Scientist: The target is the addiction module toxin RelE: MAYRIVLKKKAEKELGKIPKGERYKVLAVIAELAREPYLGKKLEGEFAGLYSIRVWPYRMIYTIYKKELLIIIIRIGHRQGVYK

The starting antibody, numbered sequentially along its heavy chain (HC) and light chain (LC), is: VH: QVQLQQSDAELVKPGASVKISCKASGYTFTNHLMHWVKQKPEQGLEWIGYINPYSGSTKYNEKFKGKATLTADKSSSTAYMQLNSLTSEDSAVYFCKMRNYGYWGQGTTLTVSS VL: DIVMTQSQKFMSTSLGNRVSVTCKASQNVQNFLAWFQQKPGQSPKTLIYSTFMRVSGVPDRFTGSGSGTDFTLTINNVQSEDLAEYFCQQYYNPPYTFGGGTKLEIK

Folding the sequences together gives this model.
Amino acid sequence: MAYRIVLKKKAEKELGKIPKGERYKVLAVIAELAREPYLGKKLEGEFAGLYSIRVWPYRMIYTIYKKELLIIIIRIGHRQGVYK
Amino acid sequence: QVQLQQSDAELVKPGASVKISCKASGYTFTNHLMHWVKQKPEQGLEWIGYINPYSGSTKYNEKFKGKATLTADKSSSTAYMQLNSLTSEDSAVYFCKMRNYGYWGQGTTLTVSS
Amino acid sequence: DIVMTQSQKFMSTSLGNRVSVTCKASQNVQNFLAWFQQKPGQSPKTLIYSTFMRVSGVPDRFTGSGSGTDFTLTINNVQSEDLAEYFCQQYYNPPYTFGGGTKLEIK
Repeated sequence: MAYRIVLKKKAEKELGKIPKGERYKVLAVIAELAREPYLGKKLEGEFAGLYSIRVWPYRMIYTIYKKELLIIIIRIGHRQGVYK
Repeated sequence: QVQLQQSDAELVKPGASVKISCKASGYTFTNHLMHWVKQKPEQGLEWIGYINPYSGSTKYNEKFKGKATLTADKSSSTAYMQLNSLTSEDSAVYFCKMRNYGYWGQGTTLTVSS
Repeated sequence: DIVMTQSQKFMSTSLGNRVSVTCKASQNVQNFLAWFQQKPGQSPKTLIYSTFMRVSGVPDRFTGSGSGTDFTLTINNVQSEDLAEYFCQQYYNPPYTFGGGTKLEIK
């Protein structure tokens, strides 16, 4: 039961900025999410409803649409949300 | 904390059936597949199958079709594996585990002896 | 079925050394490969999934590498608590098969 993965335009651009030799790791974890959507940590507080997963030194922010079997990748980067 | 608590060891006679339980806590039970694995000391690890606790759908290793039946109870967050028509070849330690690579239960030792 | 082969059944090393446990798949499994540690009398513990992703709480001296058919678990700076058996498992296609295991001994 694999989920369909969709990257938002910003996440797609952010993925493209990752060096090719490191991008492979992020792509592998995206493939894991298609099989294991709840693999990431559920975010709370002002980011409630979103999930985060680290692929050092990067992290991905995504959301899950369980009924649609859909994952939307919102961001991919070094971003630390605690300062914003 | 994720915890998978399995039922106690069983000593049974050939031909009987047993039902091993695996109670989950520390996560949303219906969000993850529950897998079952057989371990014999000299024969290693074998994947038995999984159940999706959300839908009740199952997937079995062909070797264990007819031997194992997987069920889940959402209300108690408990997965079950029933093993039928037991023989000495079924004597092993059986594990539940969350996801293919998640947390493992402590194991349930099954001894089938005449 | 995809056969997982760990050709090294036993390995012996000294504290502080670096060891590598290998695992070969009979078919391409992409990166759907996990490593488990099992100490005597205990249940297995997951170390690594997706070839290189350490599970939370696993020391960074454990690293995974490879892809496709050839995979390696590397243990740097081996500690006494690393005395265990190590298994790989592919989860690309059912049945999700395990390697035969590699027992690590510490001199």

Colleague: All the structures and binding changes here come from prediction, and none from measurement.

Scientist: The first step pairs R to K at HC position 99 with N to K at LC position 31. What happens?

Colleague: Computed binding goes down sharply. HC R99 in CDR-H3 rests against the target's E36, which the lysine only grazes. LC position 31 in CDR-L1 loses the target's A28, and LC M53 loses the target's V55. Either mutation could be responsible.

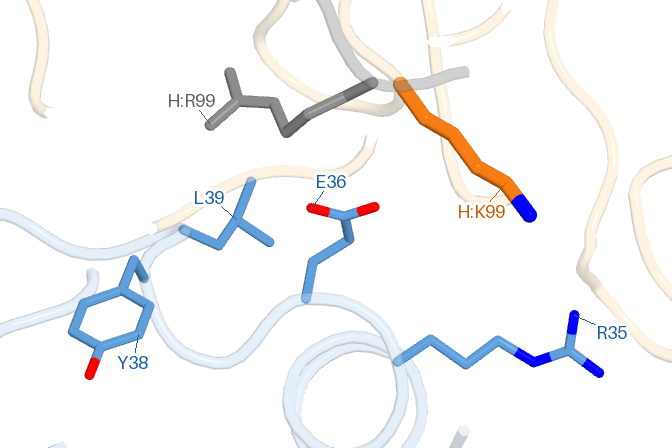
HC R to K at position 99 near the target's R35, E36, Y38 and L39, with the old side chain gray, the new one orange and target residues blue. In every panel, a dashed line is a polar contact in that particular model; the description keeps to bonds found in a majority of the models.

Scientist: What about R to M at HC position 99, alone?

Colleague: The modelled interaction is essentially unchanged. Methionine keeps the contact with the target's E36 and adds its L39, so a long side chain seems sufficient in this design, even without charge. We keep arginine.

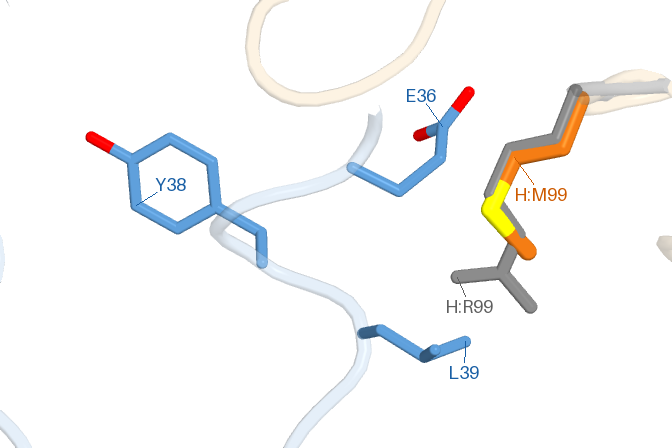
HC R to M at position 99, with the target's E36, Y38 and L39.

Scientist: And F to D at LC position 32?

Colleague: That underperforms badly in silico. The CDR-L1 phenylalanine lies across the target's helix at A31, E32 and R35. Aspartate forms a salt bridge with R35 but sits near the negative E32, and backbone hydrogen bonds from LC Y91 and Y92 to R35 vanish. One ion pair apparently cannot replace the ring's packing.

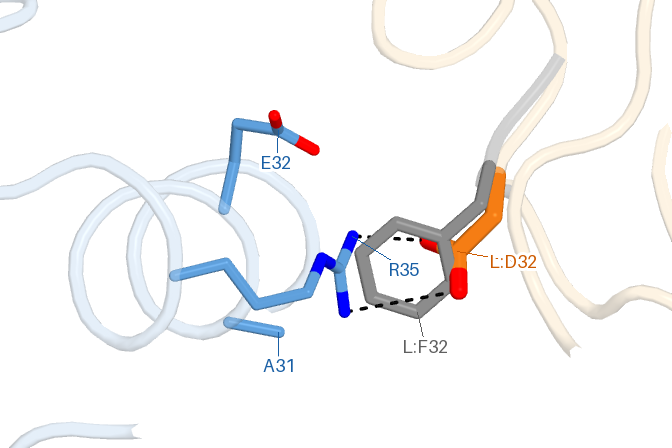
LC F to D at position 32, with the target's A31, E32 and R35.

Scientist: Suppose we combine N to I at HC position 31 with Y to D at HC position 101?

Colleague: The modelled interaction gets much weaker. Originally, HC N31 in CDR-H1 touches the target's Y38, while HC Y101 in CDR-H3 hydrogen-bonds to its E32 and leans on its L39. The variant cannot be placed reliably, so its contacts are unknown. Repulsion between aspartate and E32 is only a possibility.

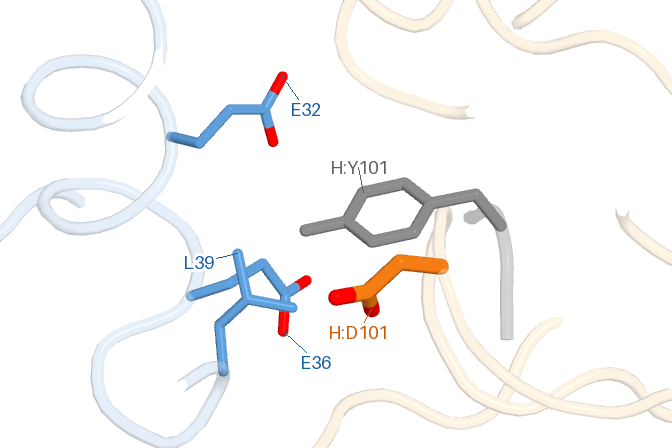
HC Y to D at position 101, laid onto the earlier design's pose, with the target's E32, E36 and L39.

Scientist: How about N to D at HC position 52, plus N to F at LC position 31?

Colleague: Computed binding goes up, making this the best design so far, and both mutations carry forward. LC F31 keeps the target's A28 and also reaches its Y24, while HC position 52 in CDR-H2 has no consistent contact before or after. Extra nonpolar packing is a plausible cause, though neither mutation is tested alone.

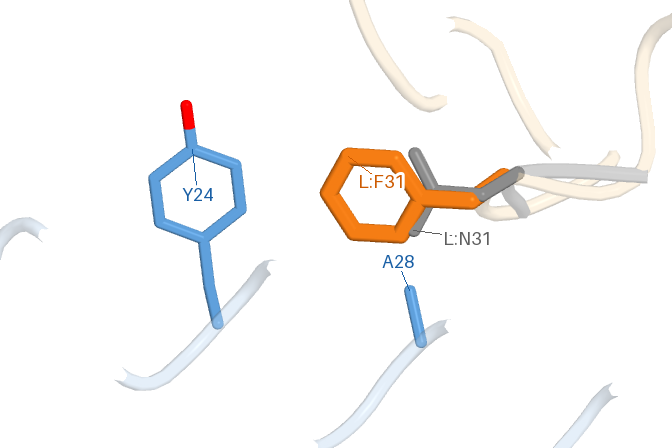
LC N to F at position 31, with the target's Y24 and A28.

Scientist: What does V to N at LC position 55 do?

Colleague: Computed binding holds about level. Neither side chain at this CDR-L2 position engages the target consistently, which probably explains it. Valine stays.

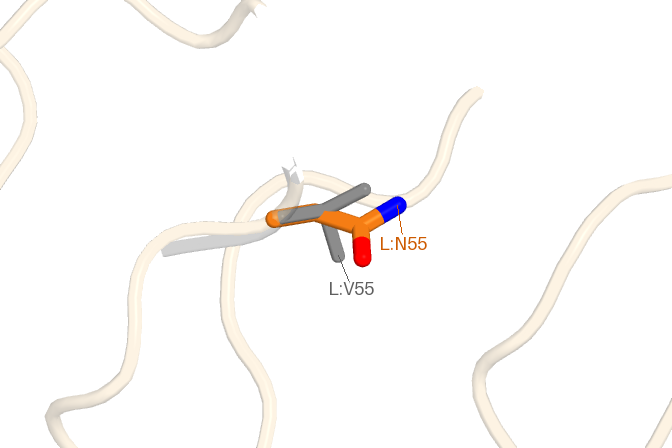
LC V to N at position 55, with no target residue close enough to draw.

Scientist: Now take S to N at LC position 50 and Y to D at LC position 92.

Colleague: The pair falls far behind the best design so far in silico. In CDR-L2, serine brushes the target's A28 and E32, whereas asparagine presses against both and hydrogen-bonds to A28's backbone. In CDR-L3, aspartate retains tyrosine's backbone bond to the target's R35 and adds a salt bridge. These apparent gains don't explain the drop.

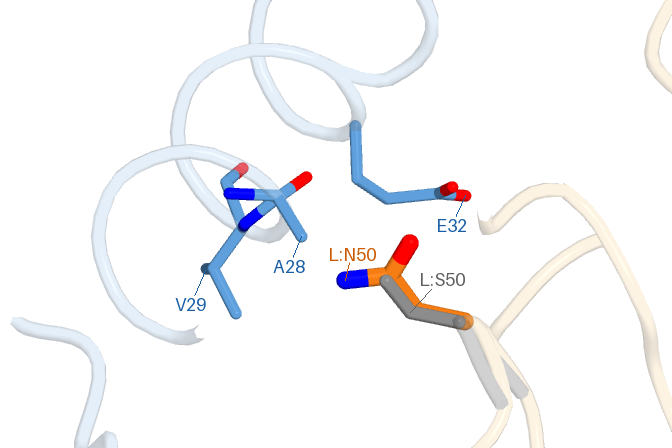
LC S to N at position 50, with the target's A28, V29 and E32.

Scientist: What comes of L to H at HC position 33?

Colleague: It performs about the same in silico. This CDR-H1 position trades a glancing contact with the target's E36 for one with its M1, so it seems peripheral. Leucine remains.

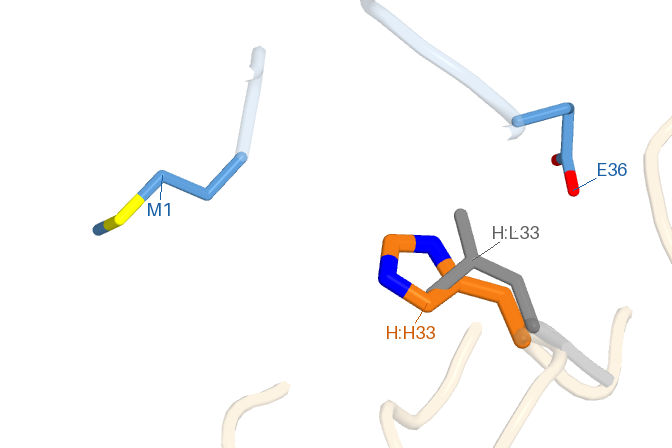
HC L to H at position 33, with the target's M1 and E36.

Scientist: And Y to K at LC position 91?

Colleague: The modelled interaction gets stronger, and this becomes the best design so far. The CDR-L3 lysine gives up tyrosine's hydrogen bond and packing with the target's E32 but keeps the backbone bond to its R35. Meanwhile, HC R99 gains a salt bridge to E32 and contact with R35, and HC N100 gains a backbone hydrogen bond to the target's E36. Removing the ring may let CDR-H3 settle against these acidic residues.

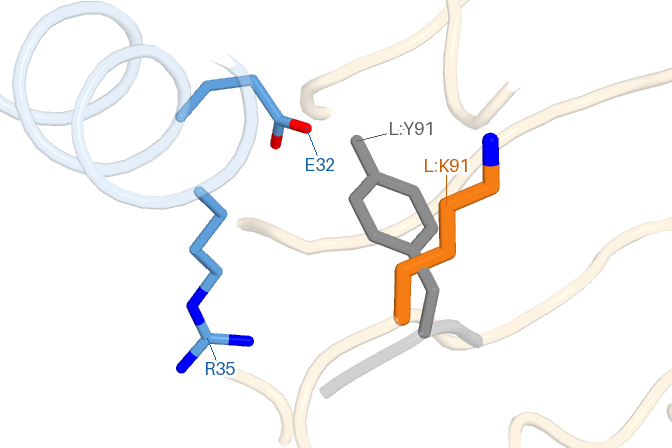
LC Y to K at position 91, with the target's E32 and R35.

Scientist: What if N to H at HC position 100 comes with Y to K at HC position 101?

Colleague: Computed binding goes down steeply. HC N100 hydrogen-bonds to the target's E32 and E36, whereas histidine merely rests against E36 and L39. HC K101 still touches L39 and bonds to its backbone, but loses tyrosine's backbone bond to E36. HC R99's salt bridge goes too. The disrupted polar network is the likely cost, though I can't separate the mutations.

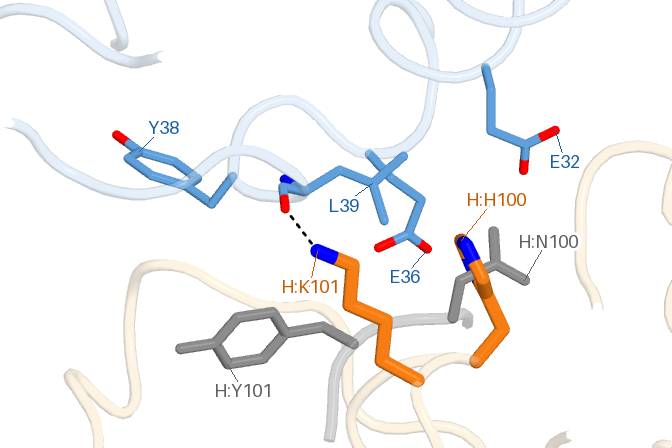
HC N to H at position 100 and Y to K at position 101, with the target's E32, E36, Y38 and L39.

Scientist: How does Y to F at HC position 101 fare?

Colleague: The modelled interaction hardly shifts. Phenylalanine preserves the backbone bond to the target's E36 and the packing against its L39, so the hydroxyl looks dispensable here. We stay with tyrosine.

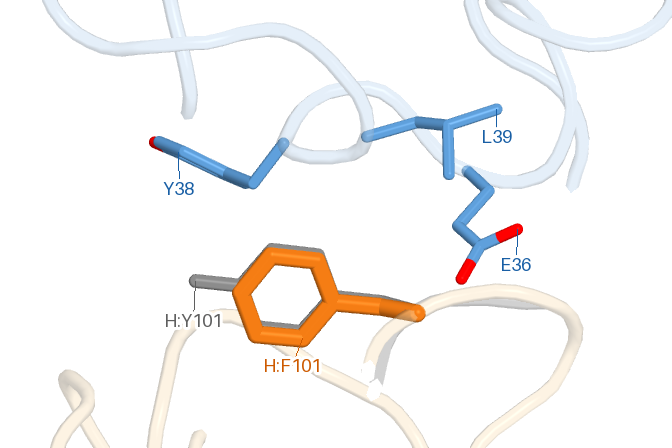
HC Y to F at position 101, with the target's E36, Y38 and L39.

Scientist: Consider H to Y at HC position 32, with Y to H at LC position 49.

Colleague: This underperforms the best design so far in silico. HC Y32 in CDR-H1 keeps the target's Y38, adds a hydrogen bond to its backbone and reaches E36. But the LC framework histidine touches only the target's L39, where tyrosine also covers E32, and HC Y101 loses its backbone bond to E36. Those losses may outweigh the gains.

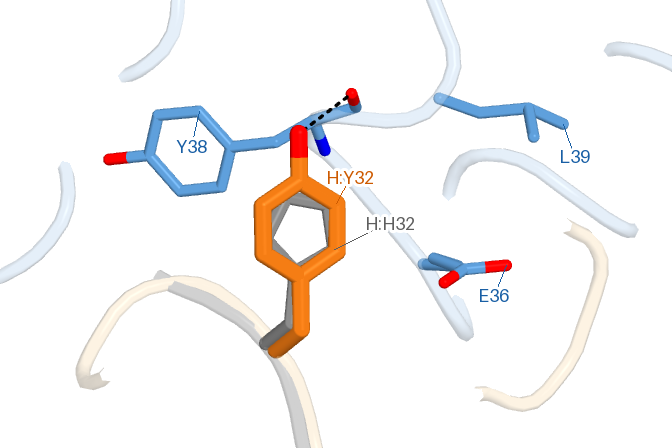
HC H to Y at position 32, with the target's E36, Y38 and L39.

Scientist: What about Y to W at HC position 54 and R to G at HC position 99?

Colleague: Computed binding goes down. Either CDR-H2 ring lies against the target's K66. Glycine, however, forfeits the salt bridge to the target's E32 and most packing with R35 and E36, and HC Y101's backbone bond to E36 disappears. I suspect the missing long side chain, although glycine isn't tested alone.

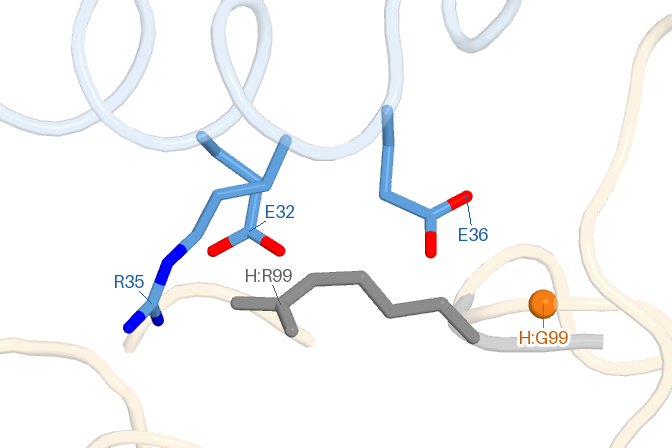
HC R to G at position 99, with the target's E32, R35 and E36.

Scientist: And Y to P at HC position 101?

Colleague: The modelled interaction gets weaker. Proline scarcely reaches the target's L39 and has no backbone NH to donate. The hydrogen bonds to the target's E36 from both this position and HC N100 are lost, suggesting that proline distorts the loop.

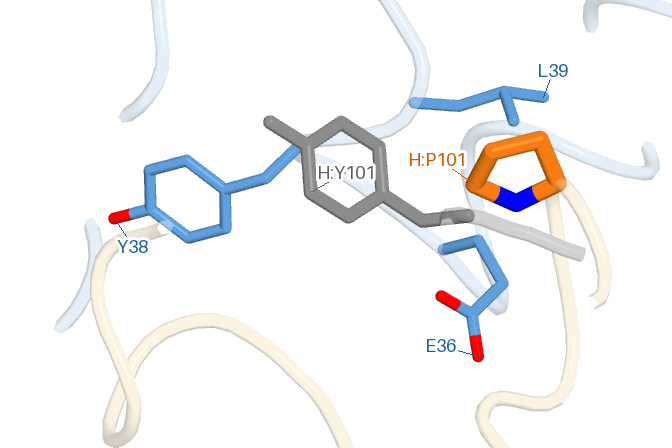
HC Y to P at position 101, with the target's E36, Y38 and L39.

Scientist: What happens with N to A at HC position 100 alongside Y to F at HC position 101?

Colleague: In silico, it underperforms by a wide margin, and we keep neither mutation. Alanine loses asparagine's hydrogen bonds to the target's E32 and E36, while HC F101 loses its backbone bond and only skims the target's Y38 and L39. A new salt bridge from HC R99 to E36 doesn't compensate. Since phenylalanine alone is neutral, the loss of asparagine appears decisive.

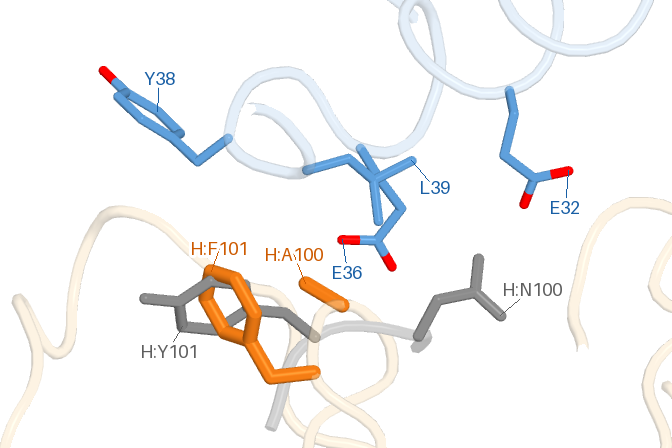
HC N to A at position 100 and Y to F at position 101, with the target's E32, E36, Y38 and L39.

Scientist: Which design is best overall?

Colleague: The one with N to D at HC position 52, N to F at LC position 31 and Y to K at LC position 91. Its predicted binding is far stronger than the starting antibody's, and its interface is modelled with confidence: VH: QVQLQQSDAELVKPGASVKISCKASGYTFTNHLMHWVKQKPEQGLEWIGYIDPYSGSTKYNEKFKGKATLTADKSSSTAYMQLNSLTSEDSAVYFCKMRNYGYWGQGTTLTVSS VL: DIVMTQSQKFMSTSLGNRVSVTCKASQNVQFFLAWFQQKPGQSPKTLIYSTFMRVSGVPDRFTGSGSGTDFTLTINNVQSEDLAEYFCQQKYNPPYTFGGGTKLEIK

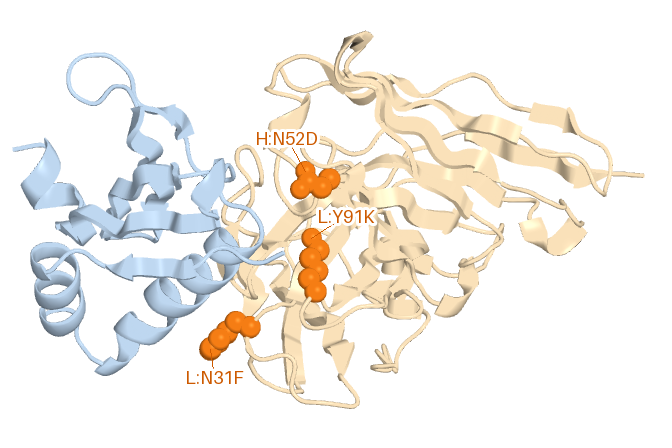
The whole final complex, with the target pale blue, the binder pale orange and side chains that differ from the start as orange spheres.

Scientist: So what does this target want from a binder?

Colleague: The predictions favor a polar CDR-H3 network around the target's E32 and E36, with asparagine at HC 100, a long side chain such as arginine at HC 99, and an aromatic ring at HC 101 against the target's L39. They favor phenylalanine at LC 32, and probably LC 31, along the target's helix, and lysine over tyrosine at LC 91, with backbone bonds from LC 91 and 92 to the target's R35. They argue against alanine at HC 100, proline at HC 101, and trading light-chain aromatics for aspartate to pair with R35.